Researcher: What is the target, and where does the binder sit?

Modeller: It is a DUF3783 domain-containing protein from Anaerocolumna, possibly just one domain of it. The site is mostly loops, with some helix alongside.

Researcher: The target sequence is MKETIVLFNIPVREKRLKIGKALLPLGIAVKAADKKDYLQSIDYLAGYKDMSGIKDIYDGSELEGEMIVMAGLSGAKMETVLTALKKAGVQKTCLKAVLTDTNRFWTAPELYEELIKEYNKMNEQP

The starting design, a helical 65-residue minibinder, is NKIEKIIKQIAKAARELAKEKGMKMSELLKMMRSASRAAHKQITSFAAEEIFEKLLKKFQKLLKQ

The predicted pose of the binder on its target:
Amino acid sequence: MKETIVLFNIPVREKRLKIGKALLPLGIAVKAADKKDYLQSIDYLAGYKDMSGIKDIYDGSELEGEMIVMAGLSGAKMETVLTALKKAGVQKTCLKAVLTDTNRFWTAPELYEELIKEYNKMNEQP
Amino acid sequence: NKIEKIIKQIAKAARELAKEKGMKMSELLKMMRSASRAAHKQITSFAAEEIFEKLLKKFQKLLKQ
Repeated sequence: MKETIVLFNIPVREKRLKIGKALLPLGIAVKAADKKDYLQSIDYLAGYKDMSGIKDIYDGSELEGEMIVMAGLSGAKMETVLTALKKAGVQKTCLKAVLTDTNRFWTAPELYEELIKEYNKMNEQP
Repeated sequence: NKIEKIIKQIAKAARELAKEKGMKMSELLKMMRSASRAAHKQITSFAAEEIFEKLLKKFQKLLKQ
């Protein structure tokens, strides 16, 4: 599985270029998802060809914040990537997820809402 | 791993259903997402595998009809 980072709702081109430059030495592909494609599965947006794309166009609202999906990374390399993202200006408010067997068919809005639920639960619990 | 193999078989079967039976990929994805959400809630990998295995068998049955 090719090591890939997918960017969602990071509209400033300079920031996307900083991220790409920071990850280039690590040999990691960087893809920026387009909102019109948010009805596709996450794995399709990451470039996995197991699924055919669908013709439907997403016309809903953009995500309420930034999201980054990490695919195909080892645990050690993931730690290195997270450090590189922080240095490139990606803040803690950016939601981050790993592509898994149980979320790979979800849409970006579905994944984002799940991450928000998890974040809110951690901040509400004593 | 076993779940990954099952998921690849599901994806292949979905493409075959769209091509051979004229089913909409968007509808097939809805079924796959429903199974994925159910599997995501499972505590054990065996329970998640069973959910995906049921979906695979359903797609394979549709291909035979």

What happens with Lys8→Glu in the binder?

Modeller: Every structure and every gain, loss or tie here is a computational estimate, not a measurement. This substitution is computed to be unfavorable. Lys8, in the first helix, forms a salt bridge with the target's Asp50. Glutamate has no lasting contact and probably repels that acid. The starting design remains the parent, the running best on which substitutions are made.

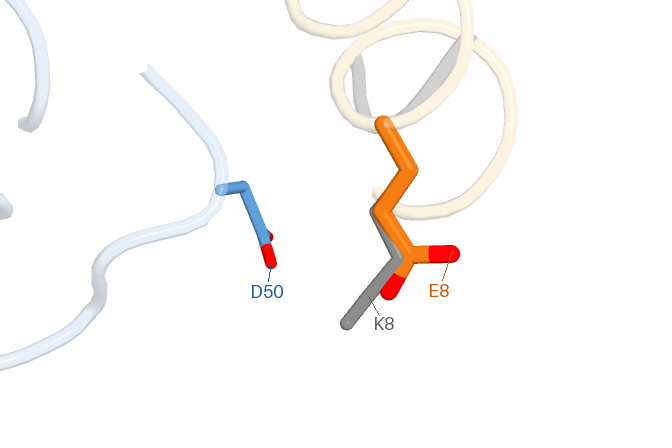
Lys8→Glu near Asp50, with the old side chain gray, the new one orange and target residues blue. Dashes in these pictures mark polar contacts in a single prediction; the text goes by what most predictions agree on, which may be fewer bonds.

Researcher: And Leu29→Gln, in the second helix?

Modeller: It is predicted to destabilize the complex greatly. Leucine rests against the target's Met51 and Ile54, and with glutamine no reliable binding arrangement emerges. A polar amide likely suits that greasy patch poorly.

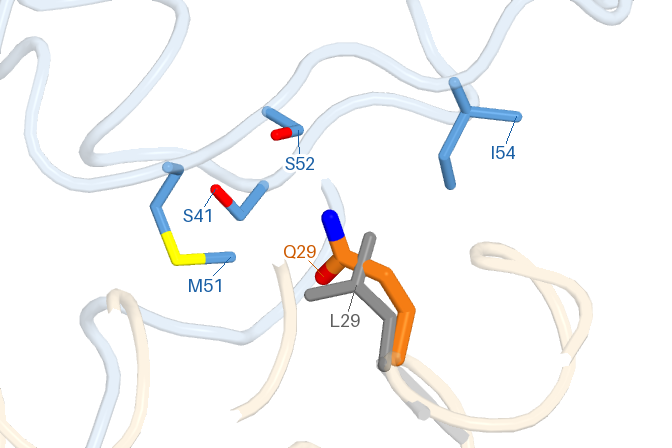
Leu29→Gln with the target's Ser41, Met51, Ser52 and Ile54.

Researcher: What about Glu4→Val, in the first helix?

Modeller: The calculation strongly disfavors it. Glu4 only grazes the target's Met1 and Asp101, yet the variant's placement is uncertain. Those contacts don't explain the loss.

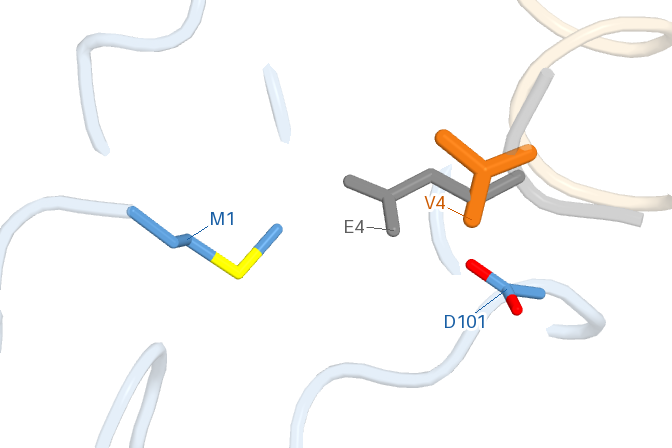
Glu4→Val with the target's Met1 and Asp101.

Researcher: How does Leu29→Ile/Arg33→Ile/Arg37→Glu fare?

Modeller: It is predicted to diminish binding sharply, with no dependable docking. In the parent, besides Leu29's contacts, Arg33 lies against the target's Phe105 and hydrogen-bonds to the backbone of Leu39 and Phe105. Arg37 leans on the target's Trp106 and pairs with Glu110. Isoleucine cannot make those side-chain bonds and glutamate could repel Glu110, but the effects cannot be separated.

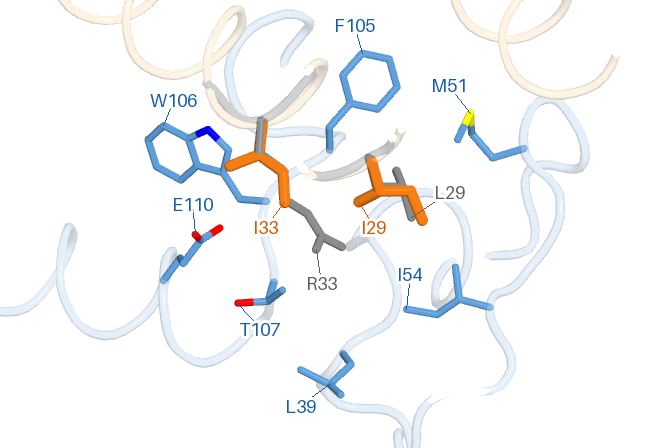
Leu29→Ile/Arg33→Ile laid onto the parent's pose, near the target's Met51, Ile54, Phe105 and Trp106.

Researcher: And Met25→Arg, in the second helix?

Modeller: This is computed to be highly unfavorable. Methionine contacts the target's Ile54, while the arginine design cannot be placed with confidence. A long, charged side chain may fit badly beside that nonpolar residue.

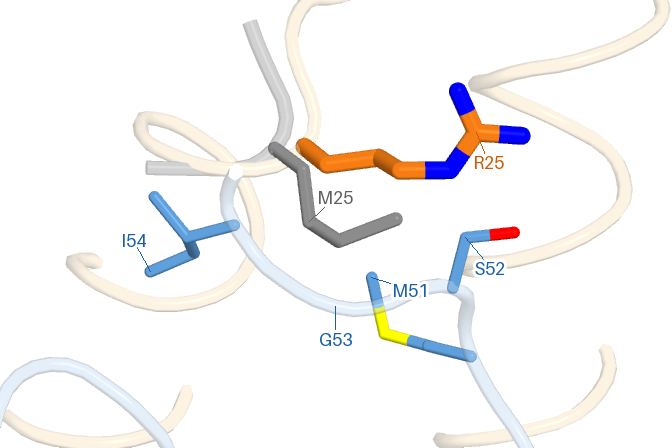
Met25→Arg with the target's Met51, Ser52, Gly53 and Ile54.

Researcher: What does Ile3→Met/Ala39→Asp/Phe52→Trp do?

Modeller: It is predicted to destabilize the complex severely, leaving the docking unresolved. The three original residues, one per helix, gather at one target loop: Ile3 sits against Asp101, Ala39 brushes Thr102, and Phe52 skims both. Crowding is plausible, but no single substitution can be blamed.

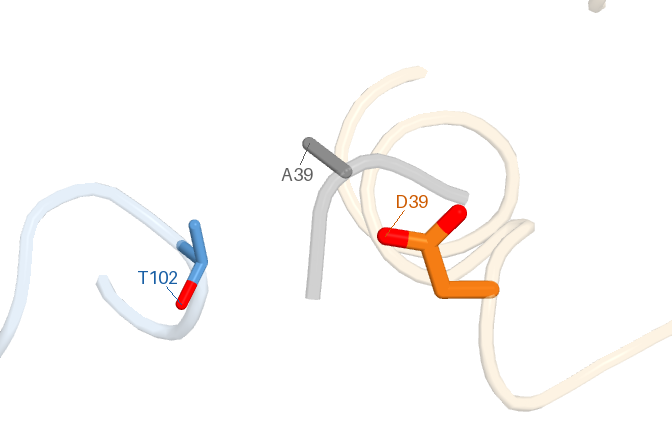
Ala39→Asp laid onto the parent's pose, beside the target's Thr102.

Researcher: What about Arg37→Val?

Modeller: The calculation disfavors it. Valine still reaches the target's Trp106, but the salt bridge to Glu110 goes, and the binder's His40 stops packing against Thr102. The positive charge seems useful here.

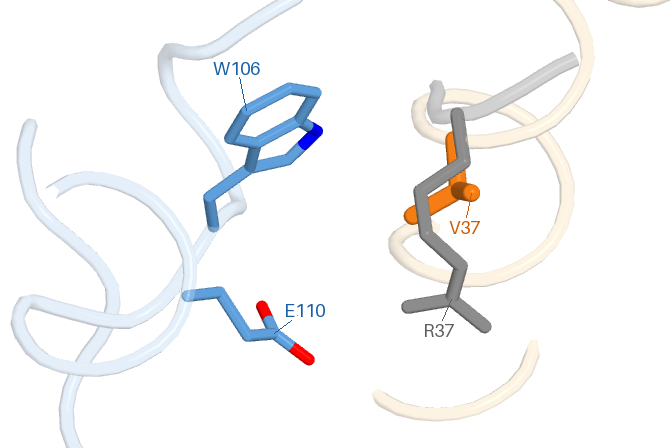
Arg37→Val with the target's Trp106 and Glu110.

Researcher: And Ala39→Leu?

Modeller: Binding is predicted to diminish greatly, and no convincing complex emerges. Alanine only just reaches the target's Thr102, but there may be no room for anything bulkier.

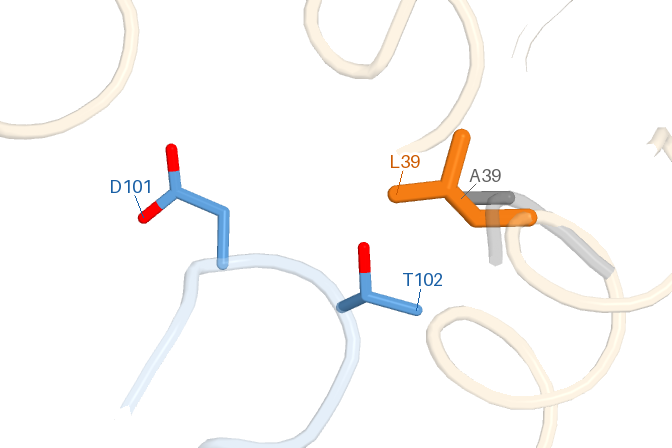
Ala39→Leu with the target's Asp101 and Thr102.

Researcher: How about Ser36→Gly, in the second helix?

Modeller: This is predicted to stabilize the complex, and the design becomes the parent. Serine grazes the target's Thr102, Phe105 and Trp106; glycine grazes just Thr102 and Trp106. The binder's Arg33 now lies against Trp106 and its Phe52 against Thr102, although Ala11 loses its packing with Asp50 and His40 with Thr102. Glycine usually costs helix stability, but removing the side chain may let the surfaces settle together.

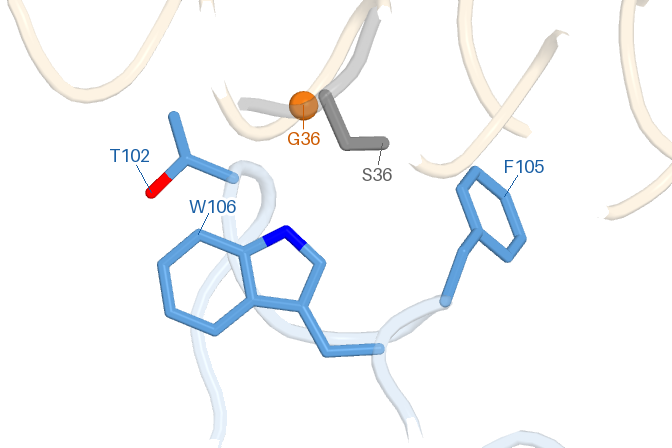
Ser36→Gly with the target's Thr102, Phe105 and Trp106.

Researcher: What about Ile7→Val/Ala11→Ile/Ala18→Val, along the first helix?

Modeller: The calculation favors the set, so all three carry forward. Val7 keeps the target's Arg104 and Phe105 but releases Asp101. Ala11 touches only Met51, whereas Ile11 also reaches Asp50 and Phe105. Position 18 makes no lasting contact either way. The binder's Leu29 gains Phe105, and its His40 moves a hydrogen bond from Thr102 to Glu118. Better nonpolar coverage of Phe105 may help, though no substitution earns individual credit.

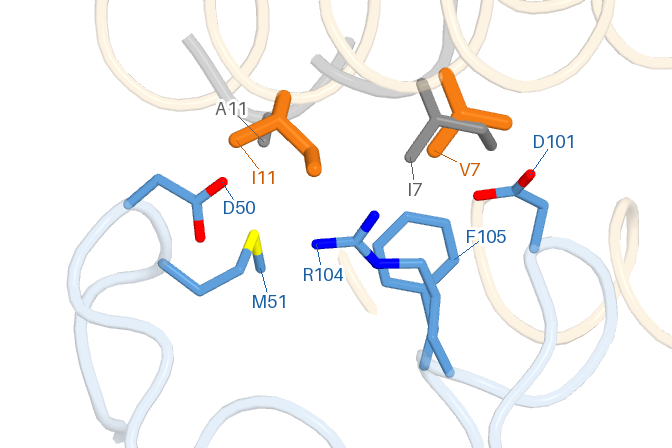
Ile7→Val/Ala11→Ile with the target's Asp50, Met51, Asp101, Arg104 and Phe105.

Researcher: And Arg15→Gln/Arg33→Glu/Arg37→Tyr?

Modeller: That is computed to be very unfavorable, with no trustworthy placement. It removes the arginines that bond to the target's backbone at Asp50, Leu39 and Phe105 and pair with Glu110. Losing positive charge near an acidic surface probably hurts, but each one's share is unknown.

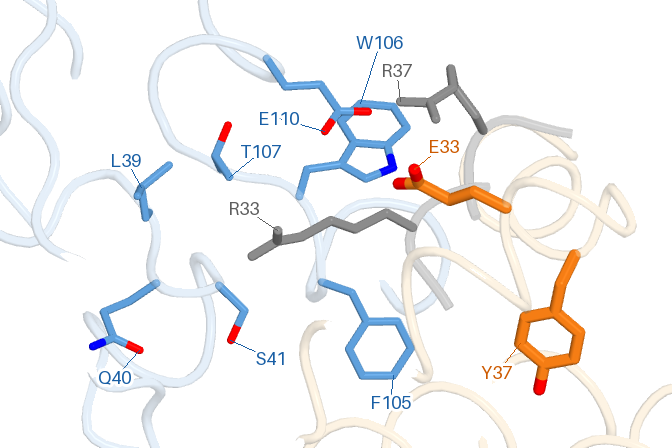
Arg33→Glu/Arg37→Tyr laid onto the parent's pose, near the target's Leu39, Phe105, Trp106 and Glu110.

Researcher: What happens with Gly36→Tyr?

Modeller: It is predicted to destabilize the complex greatly. Glycine lies just within reach of the target's Thr102 and Trp106, and with tyrosine the docking is unclear. Since glycine also outperforms serine, space here seems scarce.

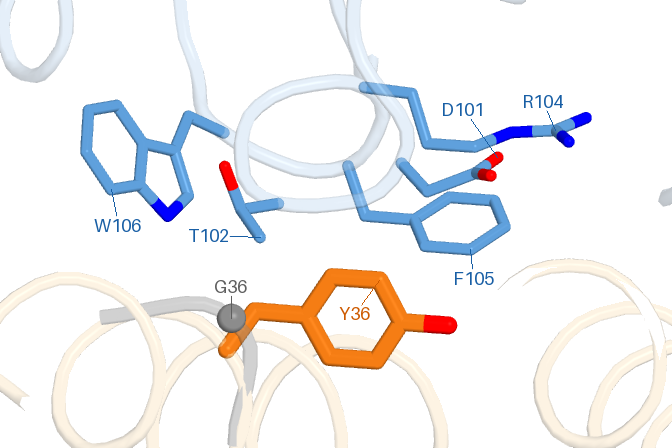
Gly36→Tyr with the target's Thr102, Phe105 and Trp106.

Researcher: And Arg15→Gly, in the first helix?

Modeller: Predicted binding is essentially unchanged, and the parent stays. The hydrogen bond to the target's Asp50 backbone disappears, as does the one from the binder's His40 to Glu118. Neither appears essential.

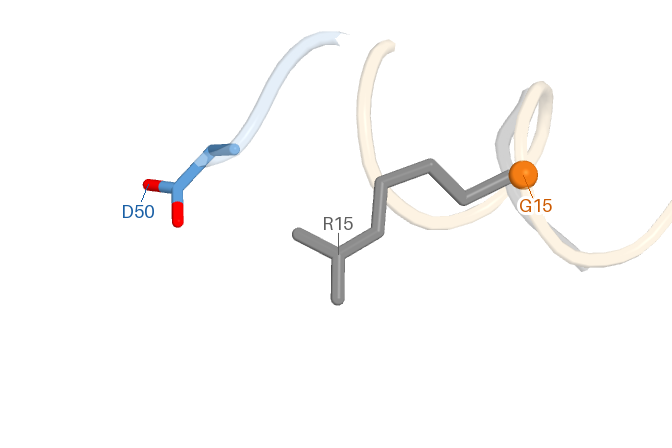
Arg15→Gly with the target's Asp50.

Researcher: How about Phe52→Pro?

Modeller: The calculation heavily disfavors it. Phenylalanine rests on the target's Thr102, while proline keeps no stable contact. Proline also lacks the backbone hydrogen that helices use, so it may distort the third helix.

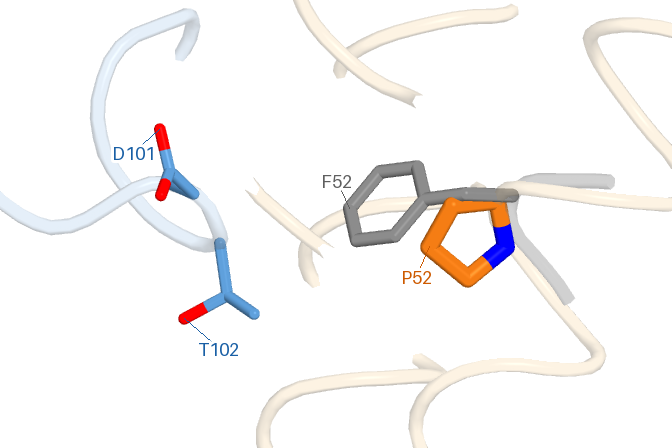
Phe52→Pro with the target's Asp101 and Thr102.

Researcher: And Leu29→Asp?

Modeller: A large drop in binding is predicted. In this parent, leucine nestles against the target's Met51 and Phe105; the aspartate design has no clear placement. Burying a charge there is probably costly.

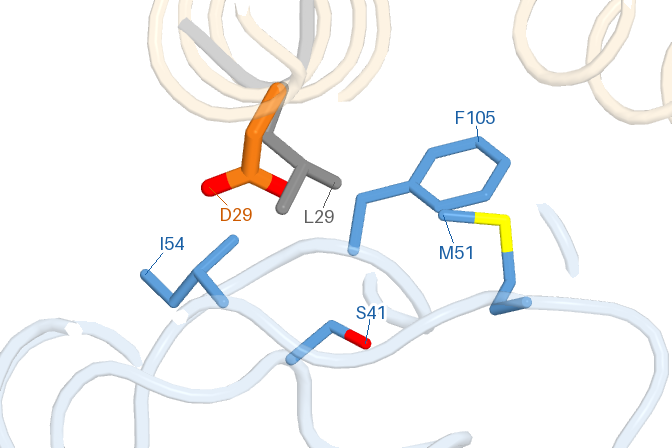
Leu29→Asp laid onto the parent's pose, with the target's Ser41, Met51, Ile54 and Phe105.

Researcher: What does Met25→Thr do?

Modeller: It is predicted to boost binding, making this design the parent. Threonine trades the target's Ile54 for contact with Met51 and a hydrogen bond to Ser52. Its compact pairing of methyl and hydroxyl seems to suit those neighbours. The first helix's contacts shift too: Ala14 gains Met51 as Ile11 loses it, Arg15 settles against Asp50, and Val7 swaps Arg104 for Asp101.

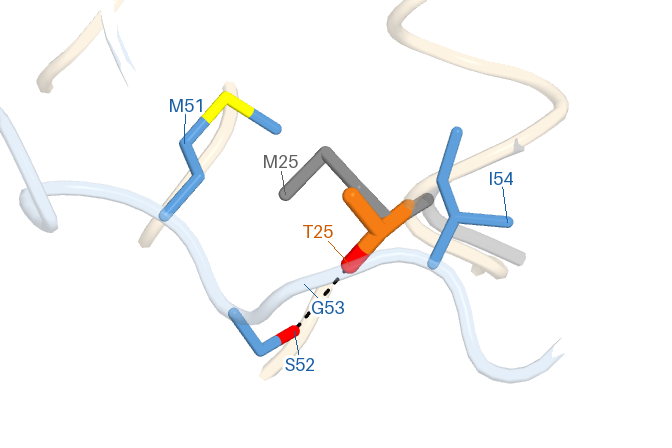
Met25→Thr with the target's Met51, Ser52, Gly53 and Ile54.

Researcher: What about Ile3→Val?

Modeller: It is computed to be strongly unfavorable. Both side chains sit against the target's Asp101, so the contacts don't account for the difference.

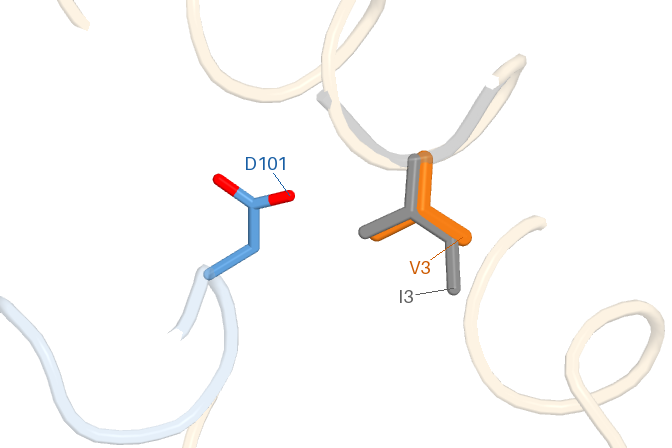
Ile3→Val with the target's Asp101.

Researcher: And Leu29→Lys?

Modeller: The complex is predicted to be much less stable, and its arrangement is uncertain. Leucine here contacts the target's Ile54 and Phe105. Lysine fares like glutamine and aspartate, suggesting that this patch resists polar groups whatever their charge.

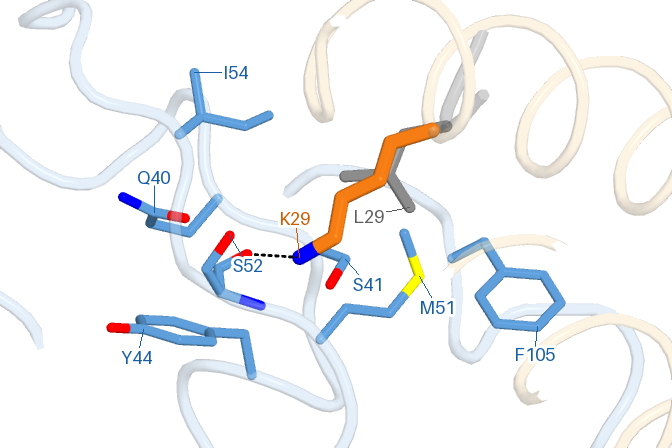
Leu29→Lys with the target's Met51, Ser52, Ile54 and Phe105.

Researcher: How does Thr25→Asn fare?

Modeller: The calculation strongly disfavors it. Asparagine lies against the target's Ser52 and bonds to its backbone, but gives up Met51. The binder's Leu29 picks up Met51, while Ser26 loses Ile54 and Arg33 loses Trp106. A hydrogen bond alone seems insufficient; methionine and threonine both offer a nonpolar tip that asparagine and arginine lack.

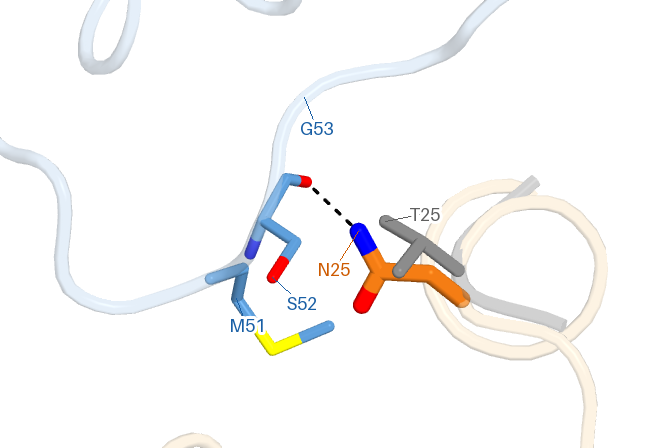
Thr25→Asn with the target's Met51, Ser52 and Gly53.

Researcher: Which design is best overall?

Modeller: The one carrying Ile7→Val/Ala11→Ile/Ala18→Val/Met25→Thr/Ser36→Gly. The calculation strongly favors it over the start and is confident of its interface, though real binding is unknown.

Its sequence is NKIEKIVKQIIKAARELVKEKGMKTSELLKMMRSAGRAAHKQITSFAAEEIFEKLLKKFQKLLKQ

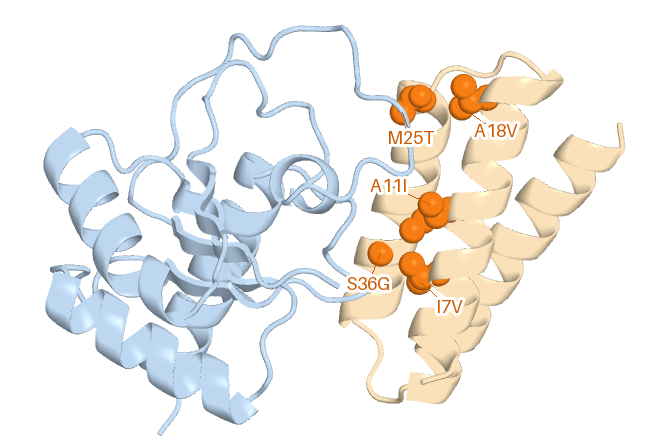
The whole final complex, with the target pale blue, the binder pale orange and side chains that differ from the start as orange spheres.

Researcher: What does this target want from a binder?

Modeller: The predictions favor nonpolar coverage of the target's Met51, Ile54 and Phe105, centred on the binder's Leu29 and supported by Val7, Ile11, Ala14, Leu28 and Met32. Thr25 adds both packing and a hydrogen bond to the target's Ser52.

Around that patch, they favor Lys8 and Arg37, positive partners for the target's Asp50 and Glu110. The binder's Arg33 bonds to the target's backbone and His40 to Glu114 and Glu118, though neither is changed alone. Arg15 appears dispensable. Beside the target's Asp101 and Thr102, the predictions favor very small residues at binder positions 36 and 39, along with keeping Ile3, Glu4 and Phe52.

They disfavor polar or charged residues at binder position 29, arginine or asparagine at 25, bulk at 36 or 39, proline at 52, and loss of the positive charge at 8 or 37.